Target, an MmcQ/YjbR family DNA-binding protein from Bacteroidales (possibly a single domain of it): MNIEEYRDYCVGLKGAEECFPFGGDTLVYKVLGKMFTYAGLEPRDGRFIANMKCDTEWSAELMERYSGITFGYHSDKKYWITVELESDVPDELIRRLISHSIDEVVKKMPKKAQRLYREM

Starting binder, a nanobody (VHH) of 119 residues: EVQLVESGGGVVQPGGSLRLSCAASGSIGSILLSAWYRQAPGKQRELVALINNFGGIKSADSVKGRFTISRVNAKDTVYLQMNSLRPEDTALYYCYMVFLSDSDFIGYWGQGTLVTVSS

Predicted complex (target, then binder):
Amino acid sequence: MNIEEYRDYCVGLKGAEECFPFGGDTLVYKVLGKMFTYAGLEPRDGRFIANMKCDTEWSAELMERYSGITFGYHSDKKYWITVELESDVPDELIRRLISHSIDEVVKKMPKKAQRLYREM
Amino acid sequence: EVQLVESGGGVVQPGGSLRLSCAASGSIGSILLSAWYRQAPGKQRELVALINNFGGIKSADSVKGRFTISRVNAKDTVYLQMNSLRPEDTALYYCYMVFLSDSDFIGYWGQGTLVTVSS
């Protein structure tokens, strides 16, 4: 998956809002005001990376299986993972992880907001 | 609560150099973006340089080639190396950092450090 395919998938997700809160080189996607994924628009060492929330048990398995999945920038690596977009990680898995990140974000919202999301 | 502590400001002659530093205390998460802004008397605050979590750097045209933003391995400290300083660089320099806390991002400003470029 390249950065344009990542952007196309994210913008098509239910309730997804694209924004550039830091001057245009950091791409951020929010659902109901909460960030669920973000990526740099400038490659780092020839690589594009994206960050997303992931279940702690699943993230541990993923990091063992894929070199393209590593610790997030949070000191407790259990909450966010870093995914290298053009790596050993299959495109289908990246799409599942992005959608999973939305579910992880929504489940922490107040029940009224969770219901609003479901009825969208 | 996060507090940003700037240092390294001072008085310098034209053509001189200064290095500003900004250290965060009371961190609530990882730093998503670090930046330096400046405000001269009677002017609006303007971006000088930023460095994001991906290593991307953006600088104002007026400082390109002269000022370099960087971070050290500690990740809670950002620097601004200012070379070939000019009188028009005289301003109050502010540190700005954005932290990721859970699924929110929260920005903090420092109090500012004064840079004066004069003979």

The site on the target spans strand residues such as K30, K34, M35, Y38, K53 and W80, loop residues such as F22, Y73 and H74, and K108 in a helix. At the outset, the binder's CDR1 meets F22, Y38 and Y73, CDR2 lies against Y38 and its neighbours, and CDR3 reaches F22, M35, W80 and the lysines. Numbering runs sequentially along each chain and follows no antibody scheme. All structures here are computer models, and every effect on binding is predicted from them, not measured.

## Step 1: D104->T

Under D104->T, the interface with the target is predicted to become weaker. In CDR3, D104 lies against target K34 and forms a salt bridge with it. The variant cannot be placed reliably on the target, but threonine has no charge, so loss of that pairing is a plausible cause. Aspartate stays.

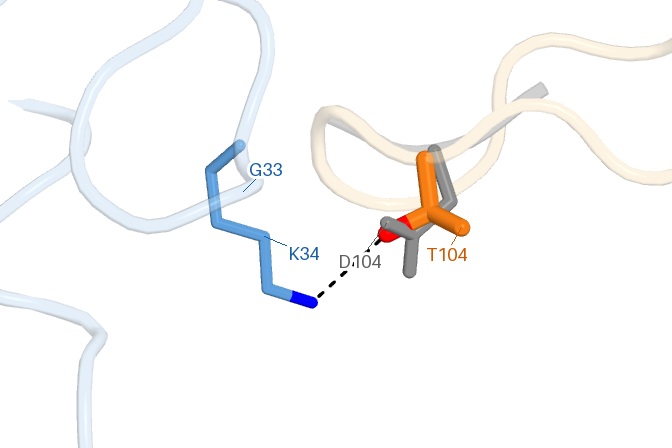
Close-up of D104->T near target G33 and K34, with the old side chain in gray, the new one in orange and the target's residues in blue. Dashes in these pictures mark polar contacts in a single prediction; the text counts only contacts that most of the models share.

## Step 2: L32->I

For the binder in complex with the target, L32->I is expected to be an affinity-neutral change. L32, in CDR1, packs against target F22 and Y38, whereas isoleucine keeps only F22. Meanwhile, binder F105 trades target K30 for V28. An equally large nonpolar side chain appears to serve about as well, and leucine is retained.

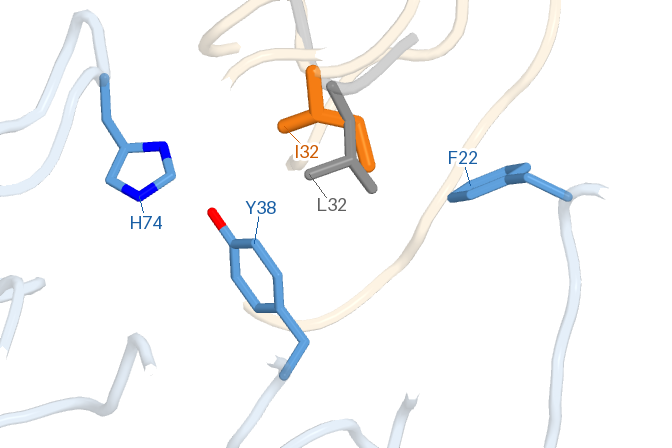
L32->I, shown with target F22, Y38 and H74.

## Step 3: S30->V

In terms of predicted binding, S30->V makes the binder superior to the best design so far. The CDR1 serine rests on target Y73 and hydrogen-bonds to the backbone of Y73 and H74. Valine gives up those bonds but stays against Y73, while binder L100 loses contact with target M35. No new contact explains the gain, though a nonpolar side chain may suit the tyrosine ring better. V30 is carried forward.

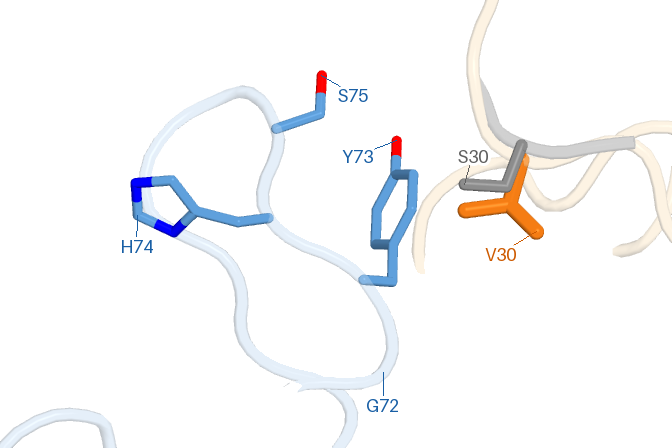
S30->V beside target G72, Y73, H74 and S75.

## Step 4: L100->V

With L100->V, the modelled interface becomes weaker. L100, in CDR3, sits against target Y73 and W80, and the valine variant yields no dependable pose. Valine is also nonpolar but is a carbon shorter, so it may fail to reach these aromatic side chains. The change is dropped.

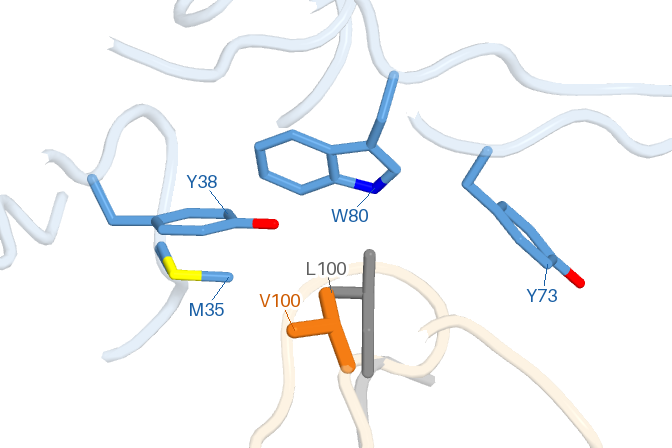
L100->V among target M35, Y38, Y73 and W80.

## Step 5: L100->A

L100->A is computed to be an affinity-reducing change. Alanine leaves only a methyl group where leucine meets target Y73 and W80, and the position of the binder is again uncertain. Together with the valine result, this suggests that the spot needs more nonpolar bulk than either residue offers. L100 remains.

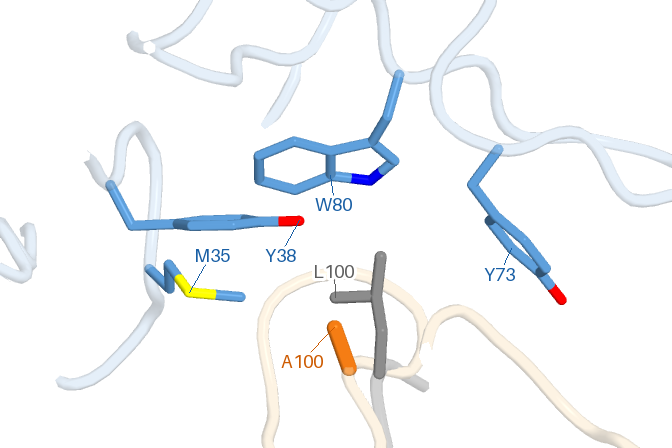
L100->A, with target M35, Y38, Y73 and W80.

## Step 6: F54->Y

F54->Y presumably leaves the binder inferior to the best design so far in predicted binding. F54, in CDR2, nestles against target Y38, A39, G40 and I49, and its backbone hydrogen-bonds to R44. No reliable complex emerges with tyrosine. Its added hydroxyl may lack room or a polar partner in this largely nonpolar patch, and phenylalanine is kept.

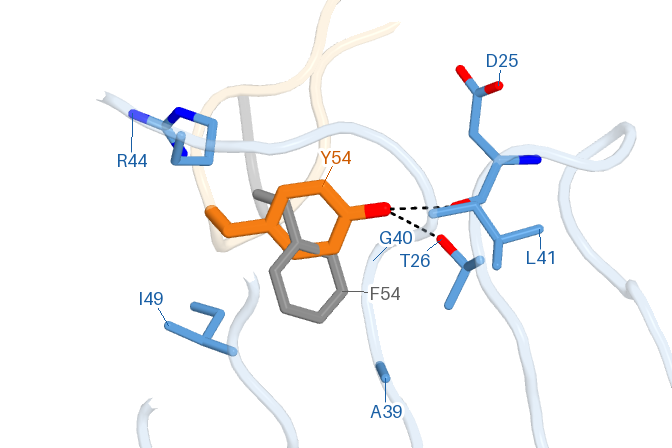
F54->Y near target T26, A39, G40, R44 and I49.

## Step 7: N52->V

Under N52->V, the interface is expected to become much weaker. N52, in CDR2, only grazes target D25 and T26, and the variant has no well-defined pose. Such light contact does not explain so large a loss. A branched, nonpolar side chain may be poorly suited to these polar neighbours, or may disturb the shape of CDR2. Asparagine stays.

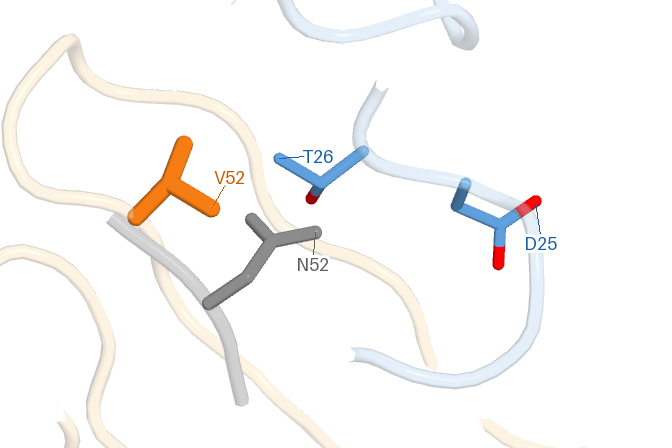
N52->V next to target D25 and T26.

## Step 8: L32->M

In the modelled complex, L32->M is an affinity-neutral change. Like leucine, the flexible, nonpolar methionine lies against both target F22 and Y38. In CDR3, L100 exchanges target Y73 for M35 and Y38, S103 gains a hydrogen bond to the M35 backbone, and F105 loses target K30. These shifts seem to balance, and the design keeps L32.

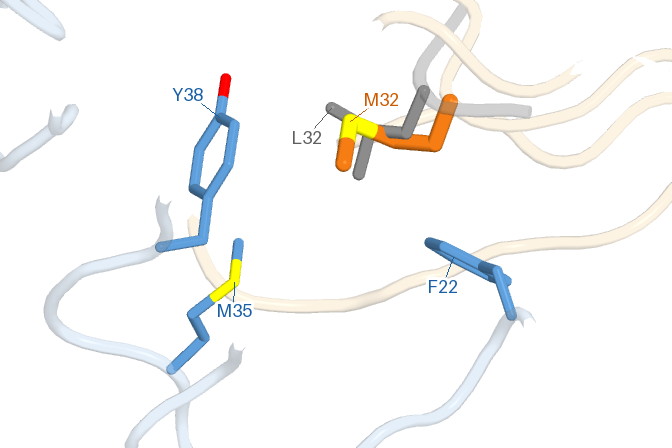
L32->M, shown with target F22, M35 and Y38.

## Step 9: L32->T

For binding the target, L32->T is predicted to make the binder inferior to the best design so far. The contacts of leucine with target F22 and Y38 give way to an uncertain pose. Since isoleucine is tolerated, branching near the backbone is unlikely to be the whole problem. Threonine is more probably too small and polar for these rings, and it is not adopted.

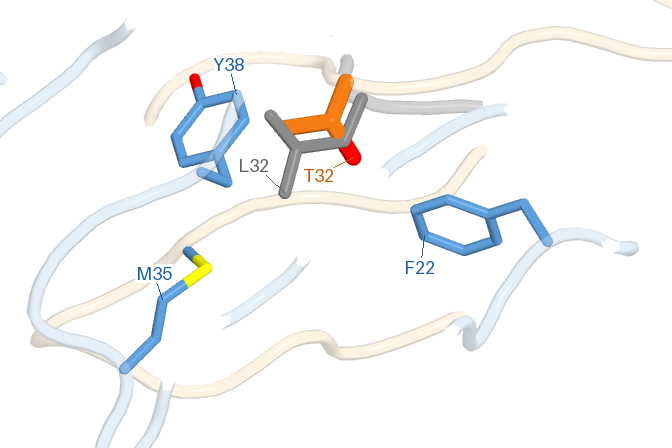
L32->T beside target F22, M35 and Y38.

## Step 10: L100->W

With L100->W, the computed interface becomes much weaker. The variant cannot be positioned with confidence, but the bulky indole may overfill the space that leucine occupies by target Y73 and W80. Smaller and larger replacements both score below leucine, which points to a close requirement for size and shape. L100 is retained.

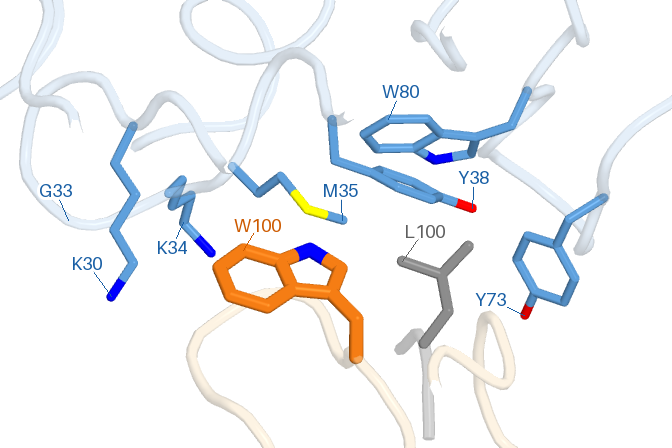
L100->W among target K34, M35, Y38, Y73 and W80.

## Step 11: N53->F

N53->F is predicted to be an affinity-enhancing change. The CDR2 asparagine makes only glancing contact with target Y38, whereas phenylalanine packs against target Y38, N51 and Y73. The ring probably fills underused space and covers aromatic surface that a short amide cannot. F53 joins the design.

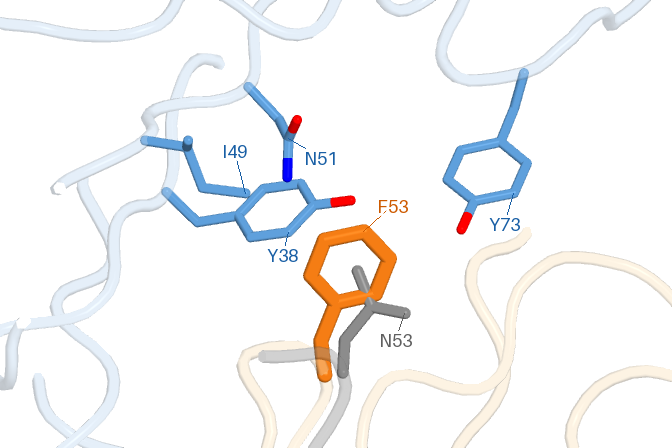
N53->F, with target Y38, I49, N51 and Y73.

## Step 12: G55->A

In terms of expected binding, G55->A makes the binder superior to the best design so far. G55, in CDR2, just brushes target R44, and alanine has no consistent contact with the target. Nearby, binder L50 comes to rest on target G23 and binder N52 gains a hydrogen bond to the F22 backbone, while binder K58 loses its bond to the G23 backbone. The benefit therefore looks indirect, perhaps because alanine restricts the loop to a favorable shape. A55 is carried forward.

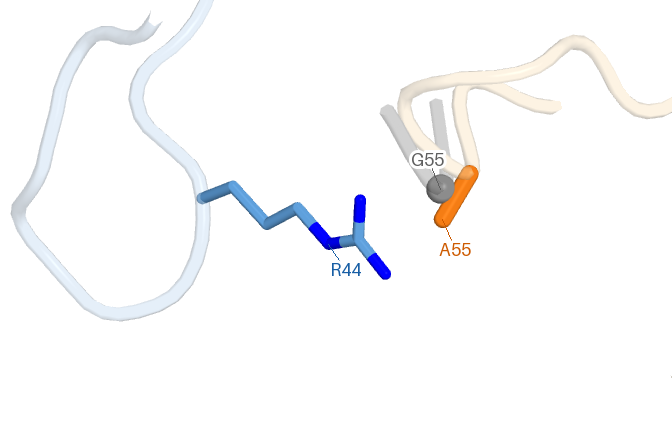
G55->A near target R44.

## Step 13: V30->S/L33->K

Under V30->S/L33->K, the interface is predicted to become much weaker. Both CDR1 positions keep their partners, with S30 against target Y73 and K33 against target F22. However, binder L50 leaves target G23, and binder N52 and S103 lose side-chain hydrogen bonds to the backbone of F22 and M35, respectively. Both changes put polar groups beside aromatic rings, but this step alone cannot divide the loss between them. Neither is kept.

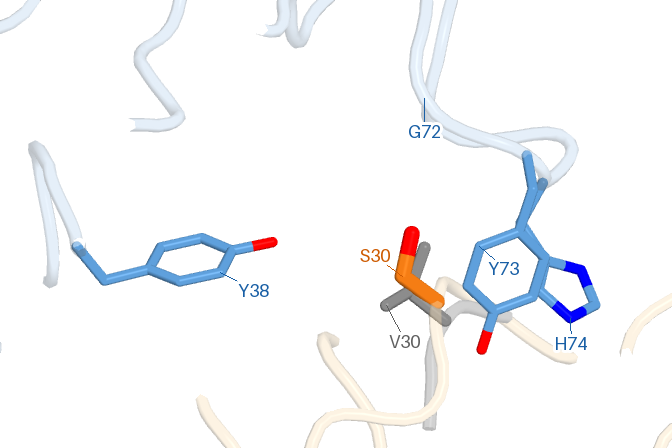
The V30->S change of this pair, with target Y38, G72, Y73 and H74.

## Step 14: V30->S

On its own, V30->S is modelled as an affinity-reducing change. Serine replaces the packing on target Y73 with a hydrogen bond to the H74 backbone. Binder K58 regains its bond to target G23, but L50 loses G23 and N52 loses its bonds to target F22 and D25. The result agrees with step 3, and valine stays. The loss is smaller than in step 13, suggesting that L33->K does additional harm there, plausibly by placing a charge against F22.

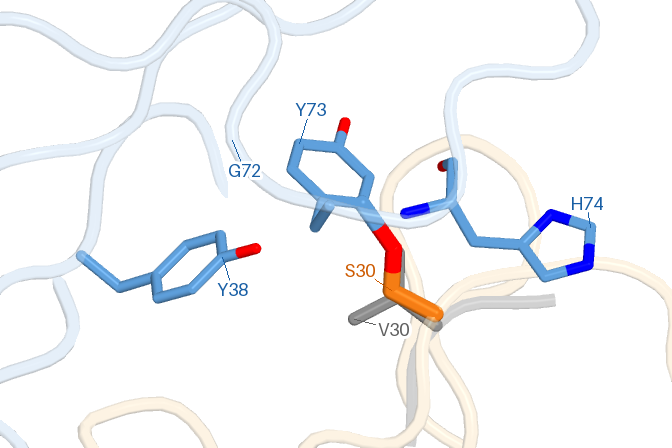
V30->S alone, beside target Y38, G72, Y73 and H74.

## Step 15: L50->Q/S103->Y

In predicted binding, L50->Q/S103->Y leaves the binder far inferior to the best design so far. In CDR2, L50 lies on target G23, while glutamine only skims F22. In CDR3, S103 touches target K34 and hydrogen-bonds to target K53 and the M35 backbone, whereas tyrosine packs against K34 and K108 without those bonds.

Binder D104 gains a salt bridge to target K30, but D102 loses its bridge to target K53, and N52 loses its bonds to target F22 and D25. Disruption of these polar networks probably accounts for the loss, although neither change is tested alone. Both are discarded.

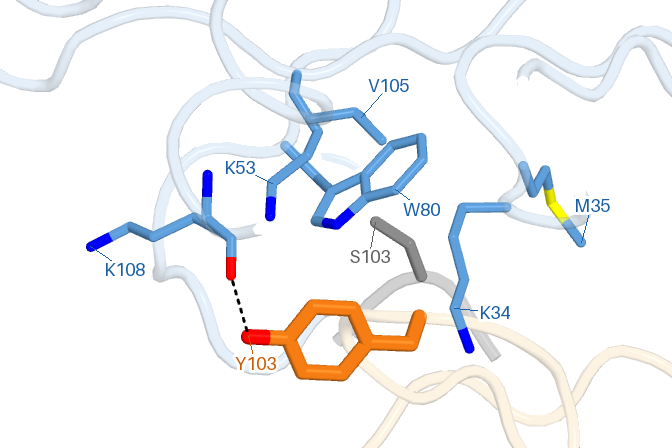
The S103->Y change of this pair, among target K34, M35, K53, W80 and K108.

## Step 16: G29->S/F105->E

With G29->S/F105->E, the interface is expected to become stronger. In CDR1, G29 has marginal contact with target Y73, and serine has equally faint contact with H74 and K77. In CDR3, F105 packs against target P21, F22, V28, K30 and M35. Glutamate keeps F22 and M35 and forms a salt bridge with K30.

Binder K58 also settles against target G23, and D76 in the binder's framework gains a hydrogen bond to target Y73. The new charge pair is an appealing explanation on this lysine-rich surface, but the two changes cannot be separated. Both are kept.

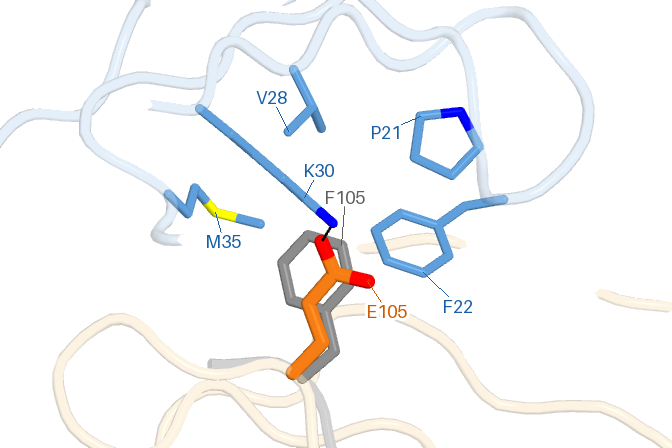
The F105->E change of this pair, with target P21, F22, V28, K30 and M35.

## The resulting design

The best design overall carries G29->S/S30->V/N53->F/G55->A/F105->E. It is predicted to bind far better than the starting nanobody, and its interface is modelled with confidence.

Final binder: EVQLVESGGGVVQPGGSLRLSCAASGSISVILLSAWYRQAPGKQRELVALINFFAGIKSADSVKGRFTISRVNAKDTVYLQMNSLRPEDTALYYCYMVFLSDSDEIGYWGQGTLVTVSS

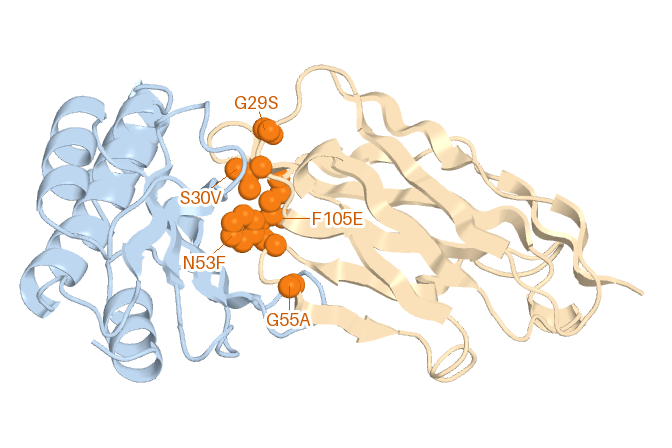
The whole final complex, with the target in pale blue, the binder in pale orange and the side chains that differ from the start as orange spheres.

## What the target wants from a binder

The predictions favor well-fitted nonpolar side chains over the target's F22, M35, Y38 and W80. Binder position 32 accepts leucine, isoleucine or methionine, while position 100 does best with leucine. Phenylalanine is preferred at both 53 and 54, against target Y38, and binder L33 and V98 cover F22. Valine is favored over serine at binder position 30 and alanine over glycine at 55, although neither is a main contact in the final model.

The target's lysines call for acidic and small polar partners in CDR3. Binder D102 pairs with target K53 and K108, D104 with K34, and E105 with K30, while S103 hydrogen-bonds to K53 and the M35 backbone. In CDR2, the polar N52 bonds to target D25, T26 and the F22 backbone.

The predictions argue against removing the charge at binder position 104, shrinking or enlarging L100, adding a hydroxyl to F54, and placing threonine at 32 or valine at 52. Lysine at 33, glutamine at 50 and tyrosine at 103 are also best avoided, though each is seen only alongside another change.